# A helical minibinder against a Pseudomonas phage tail assembly chaperone

## The starting interface

The starting design is a 67-residue minibinder whose two helices both lie against the target, a Pseudomonas phage tail assembly chaperone. All structures and outcomes are computed, with binding judged from modelled interfaces rather than measured.

Target sequence: MAKFTIAQDPTFTKKVKIPRIGRDPVEVGFTFKYRTQSEVADLISKWGKRRQEVAEKVGEPELVETVRARLDLEGSELLEIVEAWEFDDELCHASAVALCESVQGLFARISADYFDALKAERLGN

Starting design: SKKERALRWFLHDVQEAIDLLNDAVNDESVEDPEEKAESISAAATLLAKPVQQLIDFLEQVIRELNQ

Modelled complex:
């Protein structure tokens, strides 16, 4: 006899719309790490503190240095939420940075899709 | 100052989220009004993280001023 548990599966999958230059967007499957509401709050707080630390170190540099620092940070943050993806590239920091760099604002979109998917009404979409 | 630099990063993240939301609002490739509304609603979640991080940072600044 099966019983239901409160604990959710440790991961879930969701298609993420990836824009392409001069072509229609593609939907790419991502396997994300499940987090509870308190774990999400902790993660967002951790990311904010890390962002502040990096911003304070970078000073008033050339624009390219600021962009590089943001992308390196975004690549690291992406690895904290993604367990696997349907890109041919191996999932690692370098490829995560390359993905975030490939389309302006892509990390913002992927992270928003992640947090939105964790809402109960949207799990499994 | 260090606080000013951090503030500029958090404000940039909020502005980036606003720009992406506007892109969703202005996306003419979605013709069905119901699908368009769902896309805009989903895009509205873009603001949650950057706004929360900005709030947390400002609350930290306020606590430090009270020391």
């Amino acid at each position: 006899m099966a019983k239901f548990t409160i604990a959710q599966d440790p991961t879930f999958t969701k298609k993420v719309k990836i824009p392409r230059i001069g072509r229609d967007p593609v939907e790419v499957g991502f396997t994300f790490k499940y987090r509870t509401q308190s774990e999400v709050a902790d993660l967002i707080s951790k990311w904010g503190k890390r962002r502040q630390e990096v911003a304070e170190k970078v000073g008033e540099p050339e624009l390219v240095e600021t962009v590089r620092a943001r992308l390196d940070l975004e690549g690291s943050e992406l690895l904290e939420i993604v367990e696997a993806w349907e890109f041919d590239d191996e999932l690692c920091h370098a490829s995560a940075v390359a993905l975030c760099e490939s389309v302006q604002g892509l990390f913002a979109r992927i992270s928003a899709d992640y947090f939105d998917a964790l809402k109960a009404e949207r799990l499994g979409n | 100052s260090k606080k000013e630099r951090a503030l500029r990063w958090f404000l940039h993240d909020v502005q980036e989220a606003i720009d992406l939301l506007n892109d969703a609002v202005n996306d003419e490739s979605v013709e069905d009004p119901e699908e368009k509304a769902e896309s805009i609603s989903a895009a509205a979640t873009l603001l949650a993280k950057p706004v929360q991080q900005l709030i947390d940072f400002l609350e930290q600044v306020i606590r430090e001023l009270n020391q």

On binder helix 1, Trp9 lies among the target's Arg51, Val54, Ala55, Thr66, Ala69 and Arg70, Phe10 covers target Gly48, and Asp13 pairs with target Arg51 and Arg70. Helix 2 sets Leu46 against target Arg109 and Ala112, and Lys49 and Gln53 against target Ile44. Each trial alters the best design so far, the incumbent, and is compared with it.

## Contacts along both helices

Trial 1, W9E + Q53V, is predicted to be strongly deleterious. Glutamate replaces a broad ring in largely nonpolar surroundings, and valine cannot make Gln53's hydrogen bond to the backbone of target Ile44. No reliable pose emerges, so the new contacts are unknown.

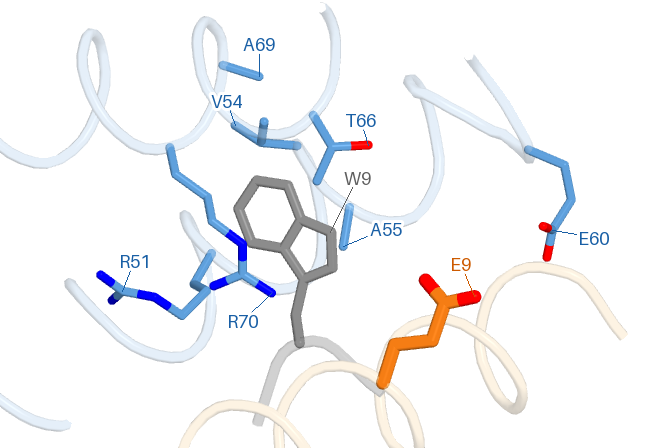
W9E, overlaid on the earlier pose near target Val54, Ala55 and Arg70, with the old side chain gray, the new one orange and target residues blue. Dashes in these pictures mark polar contacts in a single prediction; the text counts only contacts that most of the models share.

In trial 2, D13S + F57A is expected to hurt greatly. Serine lacks the charge that pairs with target Arg51 and Arg70, and alanine removes the ring resting on target Gln52. This variant also cannot be placed with confidence.

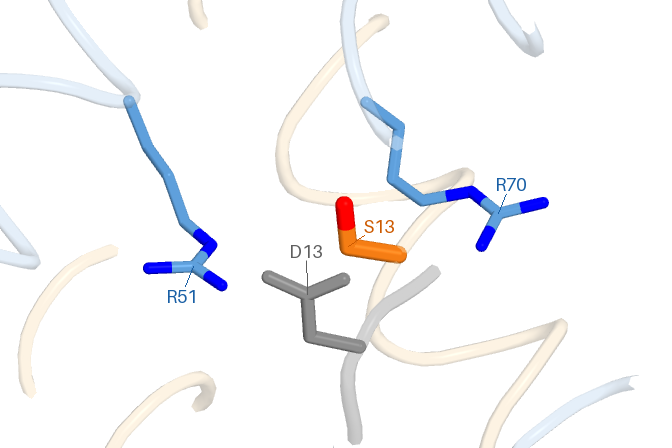
D13S with target Arg51 and Arg70.

T45I + Q53H, trial 3, is predicted to be highly deleterious. Ile45 only grazes target Asp116, where threonine rested. His53 keeps the backbone hydrogen bond to target Ile44 and adds one to Gly48, but binder His12 loses target Arg70 and Phe10 leaves Gly48, suggesting a disturbed fit along helix 1.

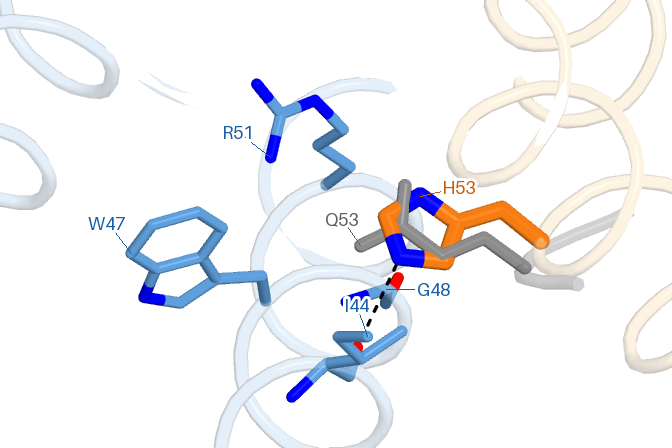
Q53H beside target Ile44, Trp47 and Gly48.

## The face of helix 2 and the N terminus

Trial 4 introduces A24V + E28D + K49V, which is expected to help. Lys49 lay on target Ile44 and Trp47, with its positive charge near Arg51. Val49 removes that repulsion and contacts target Ile44 and Phe115, a plausible nonpolar match. Binder Leu20 also gains target Ala108 and Arg109, and Glu35 pairs with target Lys17. Positions 24 and 28 have no persistent target contact before or after, though indirect contributions remain possible. This variant becomes the incumbent.

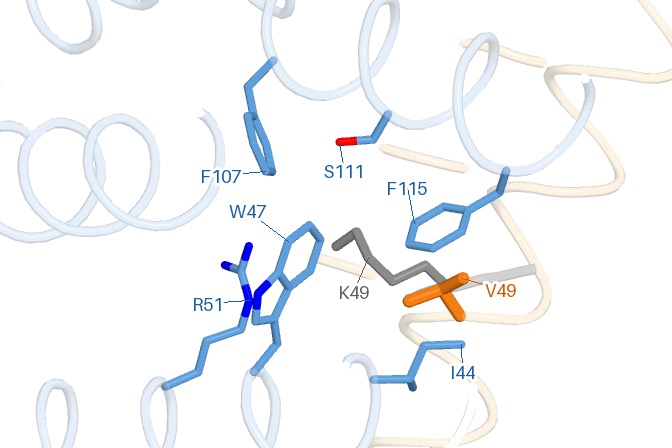
K49V among target Ile44, Trp47, Arg51 and Phe115.

R5A + P50R, in trial 5, is predicted to be beneficial. Ala5 stays against target Gly59 but gives up arginine's hydrogen bond to the Glu56 backbone. Arg50 brings a like charge near target Arg51, where proline made no lasting contact, and binder Leu46 loses target Ser111. These contacts do not explain the gain, although removing a proline may steady helix 2. Both changes carry forward into the new incumbent.

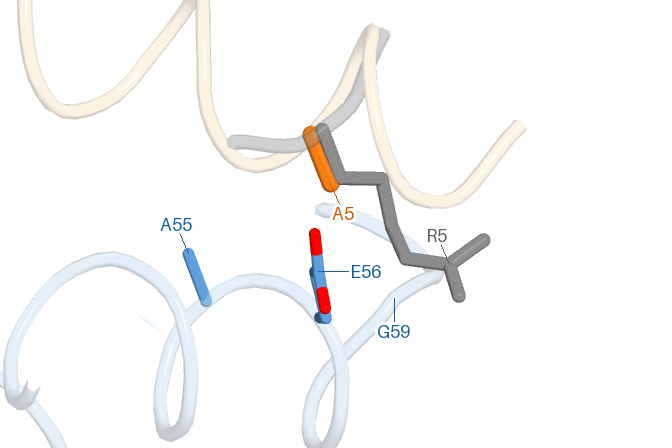
R5A near target Glu56 and Gly59.

Trial 6, K2N + F57S, is expected to hurt. Asn2 still touches target Glu56, but without lysine's complementary charge. Ser57 hydrogen bonds to target Gln52, perhaps a poor exchange for the surface that phenylalanine covered there.

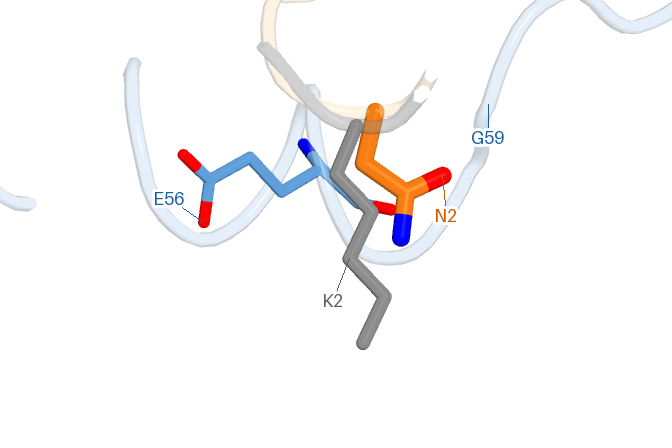
K2N beside target Glu56 and Gly59.

The prediction for trial 7, K3R + A43L + Q53L, is deleterious. Arg3 drops lysine's salt bridge to target Glu56, and Leu53 remains on target Ile44 and Gly48 without the backbone hydrogen bond. Leu43, like alanine, hardly reaches target Ala112, while binder Glu16 leaves target Ala108. The lost polar contacts may account for the decline.

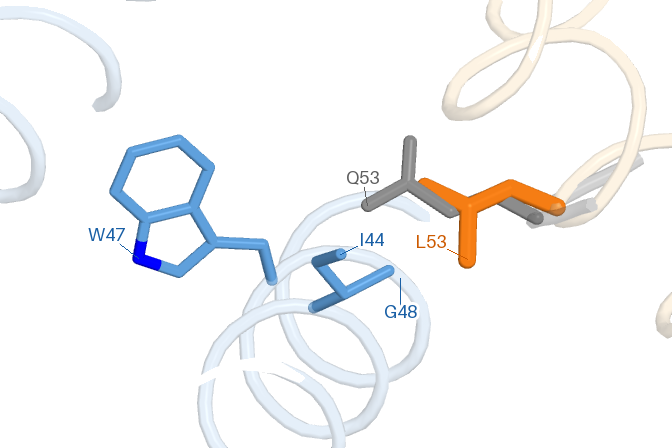
Q53L against target Ile44, Trp47 and Gly48.

In trial 8, K2N + L46S is predicted to be strongly deleterious. Asn2 again stays on target Glu56. Leu46 spans target Ala108 and Ala112, whereas the small, polar serine reaches only Ala112. Since K2N accompanied a milder loss in trial 6, the reduced nonpolar cover is the likelier cause.

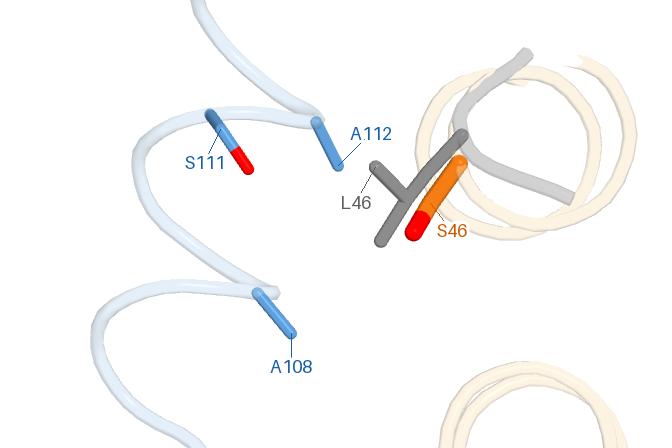
L46S facing target Ala108, Ser111 and Ala112.

Trial 9, R8K + V49I, is predicted to be neutral. Lys8 forms a salt bridge with target Glu60, which Arg8 does not hold in the incumbent, and Ile49 keeps valine's contacts with target Ile44 and Phe115. The patch appears to accept either branched side chain, and the incumbent stands.

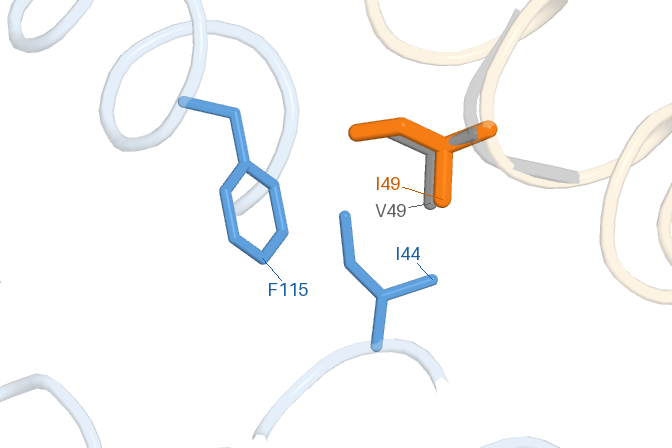
V49I against target Ile44 and Phe115.

## Aromatic and aliphatic positions

Trial 10 combines L20F + L46A and is expected to hurt substantially. Phe20 preserves leucine's contact with target Arg109, but Ala46 only brushes target Ala108 and Ala112, and binder Glu16 loses Ala108. Alanine is nonpolar, so position 46 may need bulk as well.

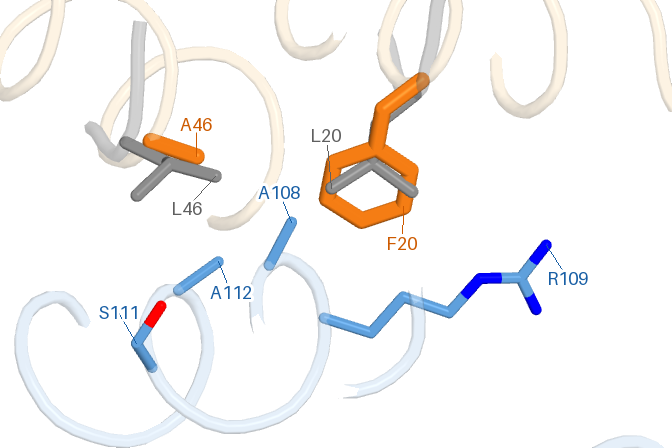
L46A and L20F near target Ala108, Arg109 and Ala112.

F10Y + E38V + F57P, trial 11, is predicted to be severely deleterious. Tyr10 retains phenylalanine's contacts with target Gly48, Arg51 and Gln52 and adds a hydrogen bond to the Gly48 backbone. Val38 keeps a faint contact with target Asp116 but loses those glutamate had with Lys14 and Arg122. Pro57 gives up target Gln52 and may distort helix 2, so the tyrosine cannot be judged separately.

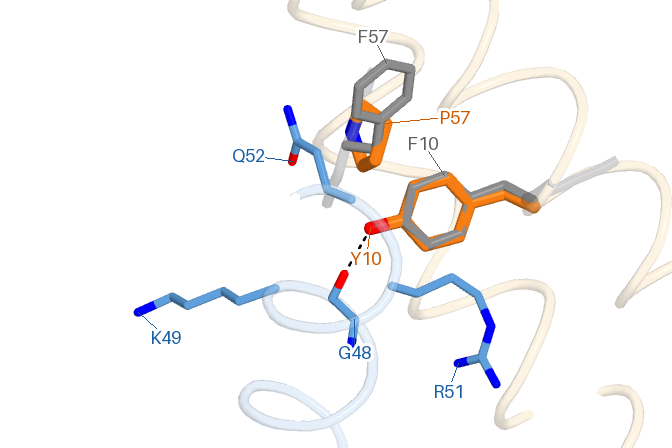
F10Y and F57P with target Gly48, Arg51 and Gln52.

A large deleterious effect is predicted for trial 12, F10H + E31D + L46K. His10 holds target Gly48 but no longer covers Arg51 or Gln52. Lys46 still spans target Ala108 and Ala112 and hydrogen bonds to Ser111, yet placing a charge on this nonpolar patch may be costly. Loop position 31 stays clear of the target.

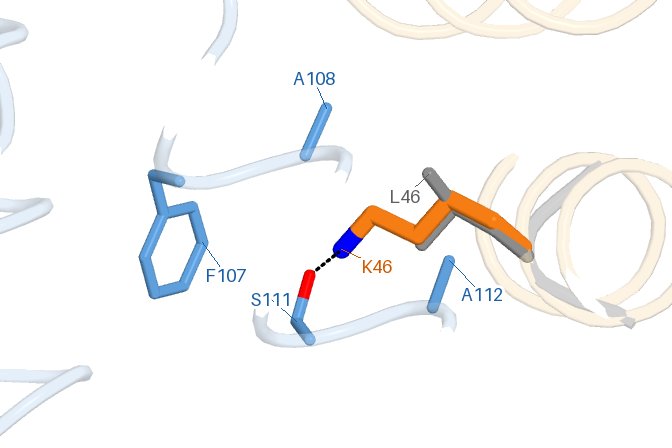
L46K near target Ala108, Ser111 and Ala112.

Trial 13, W9I + H12W + A42Y, is expected to hurt considerably. Ile9 touches only target Arg51 and Ala55, abandoning most of tryptophan's site. Trp12 rests on target Thr66 and Arg70 without histidine's hydrogen bond to Arg70, a residue that now pairs with binder Glu16 but also lies near binder Arg50. Tyr42 keeps alanine's contacts with target Ala112 and Asp116 and hydrogen bonds to Arg109. The additions apparently fail to offset the losses.

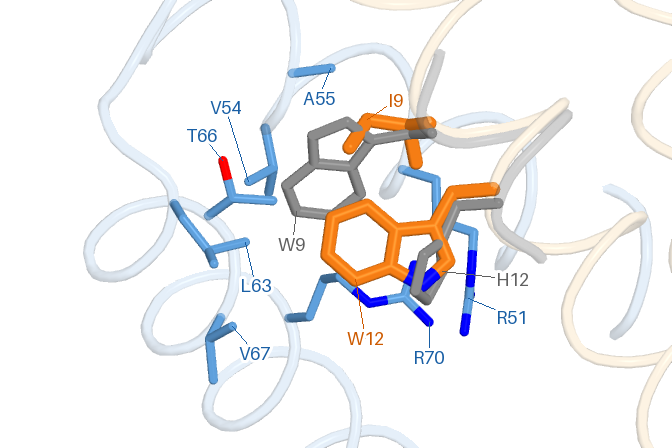
W9I and H12W among target Arg51, Ala55, Thr66 and Arg70.

W9Y + E16R + A42G is predicted to be strongly deleterious in trial 14. Tyr9, like isoleucine, reaches only target Arg51 and Ala55, suggesting that a single ring cannot fill the site. Arg16 trades glutamate's repulsion with target Glu74 for one with Arg70 and leaves Ala108, while Gly42 scarcely meets target Ala112 and Asp116. Binder Lys3, Ala6 and Leu20 also lose contacts.

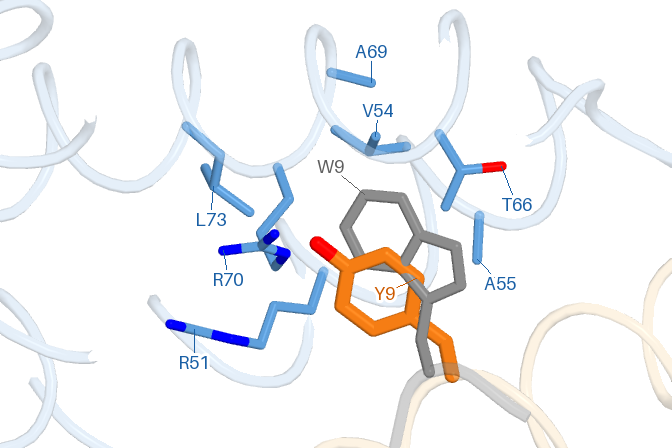
W9Y with target Arg51, Val54, Ala55 and Arg70.

## Charged positions and their neighbours

In trial 15, K2R + V30L is expected to make no real difference. Arg2 preserves lysine's charge and its contact with target Glu56, and Leu30, like valine, only skims target Lys17. Neither change is kept.

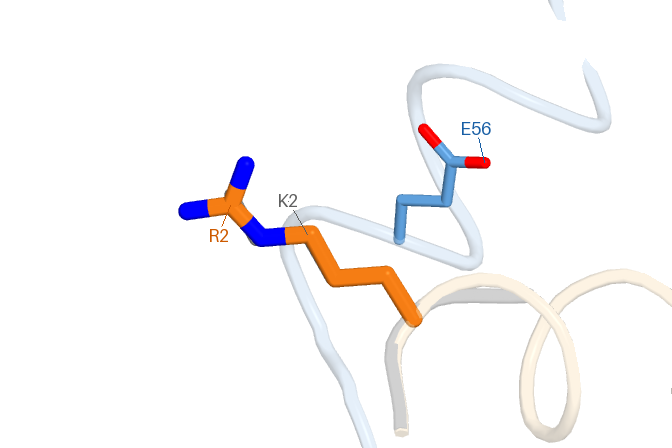
K2R beside target Glu56.

Trial 16, R8K + E31D + L65I, is predicted to be neutral and leaves the incumbent in place. Lys8 makes only marginal contact with target Glu60 this time, suggesting that its earlier salt bridge is unsteady. Positions 31 and 65 form no regular target contact with either side chain.

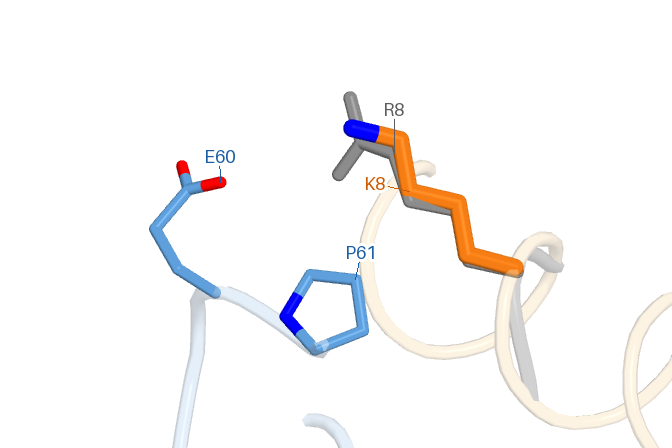
R8K near target Glu60 and Pro61.

D13E + E35S + L46N, trial 17, is expected to hurt. The longer Glu13 pairs with target Arg51 but loses Arg70, which binder Glu16 takes up as it leaves target Glu74 and Ala108. Ser35 exchanges the salt bridge to target Lys17 for a hydrogen bond. The polar Asn46 keeps target Ala108 but loses Ala112, and binder Trp9 slips from target Thr66. Any of these losses could contribute.

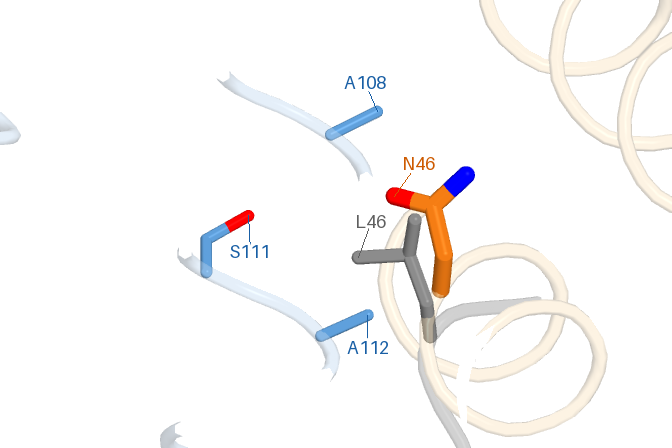
L46N facing target Ala108, Ser111 and Ala112.

## The resulting interface

The best design overall comes from trial 5 and carries R5A + A24V + E28D + K49V + P50R. Its modelled interface is confident, and it is predicted to bind much better than the starting design.

Final design: SKKEAALRWFLHDVQEAIDLLNDVVNDDSVEDPEEKAESISAAATLLAVRVQQLIDFLEQVIRELNQ

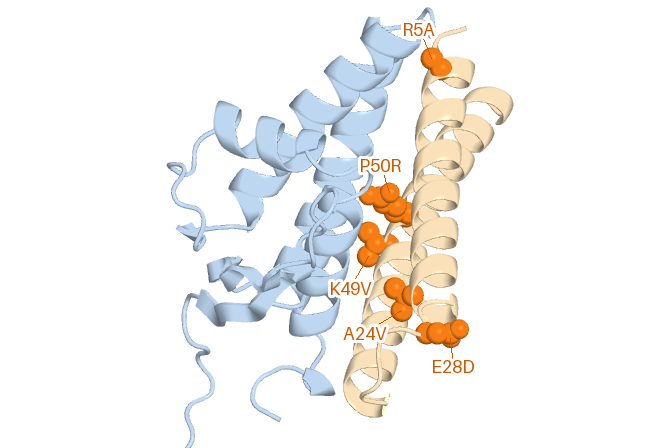
The final complex, with the target pale blue, the binder pale orange and the side chains that differ from the start as orange spheres.

Because every trial combines changes, the preferences at individual positions are inferences. On helix 1, the predictions favor tryptophan at 9 to span target Val54 to Arg70, phenylalanine at 10 over target Gly48, and His12 and Asp13 as polar partners for target Arg70, with the aspartate also reaching Arg51. Lysine or arginine suits position 2, beside target Glu56.

On helix 2, they favor leucine at 46 across target Ala108 and Ala112, valine or isoleucine at 49 against target Ile44 and Phe115, glutamine at 53 for the Ile44 backbone, and phenylalanine at 57 on target Gln52. Ser41 and Thr45 supply hydrogen bonds to target Asp116, and Glu35 pairs with target Lys17. The predictions argue against smaller side chains at 9, small or polar ones at 46, lysine at 49, proline within helix 2, and trading broad packing for an extra hydrogen bond.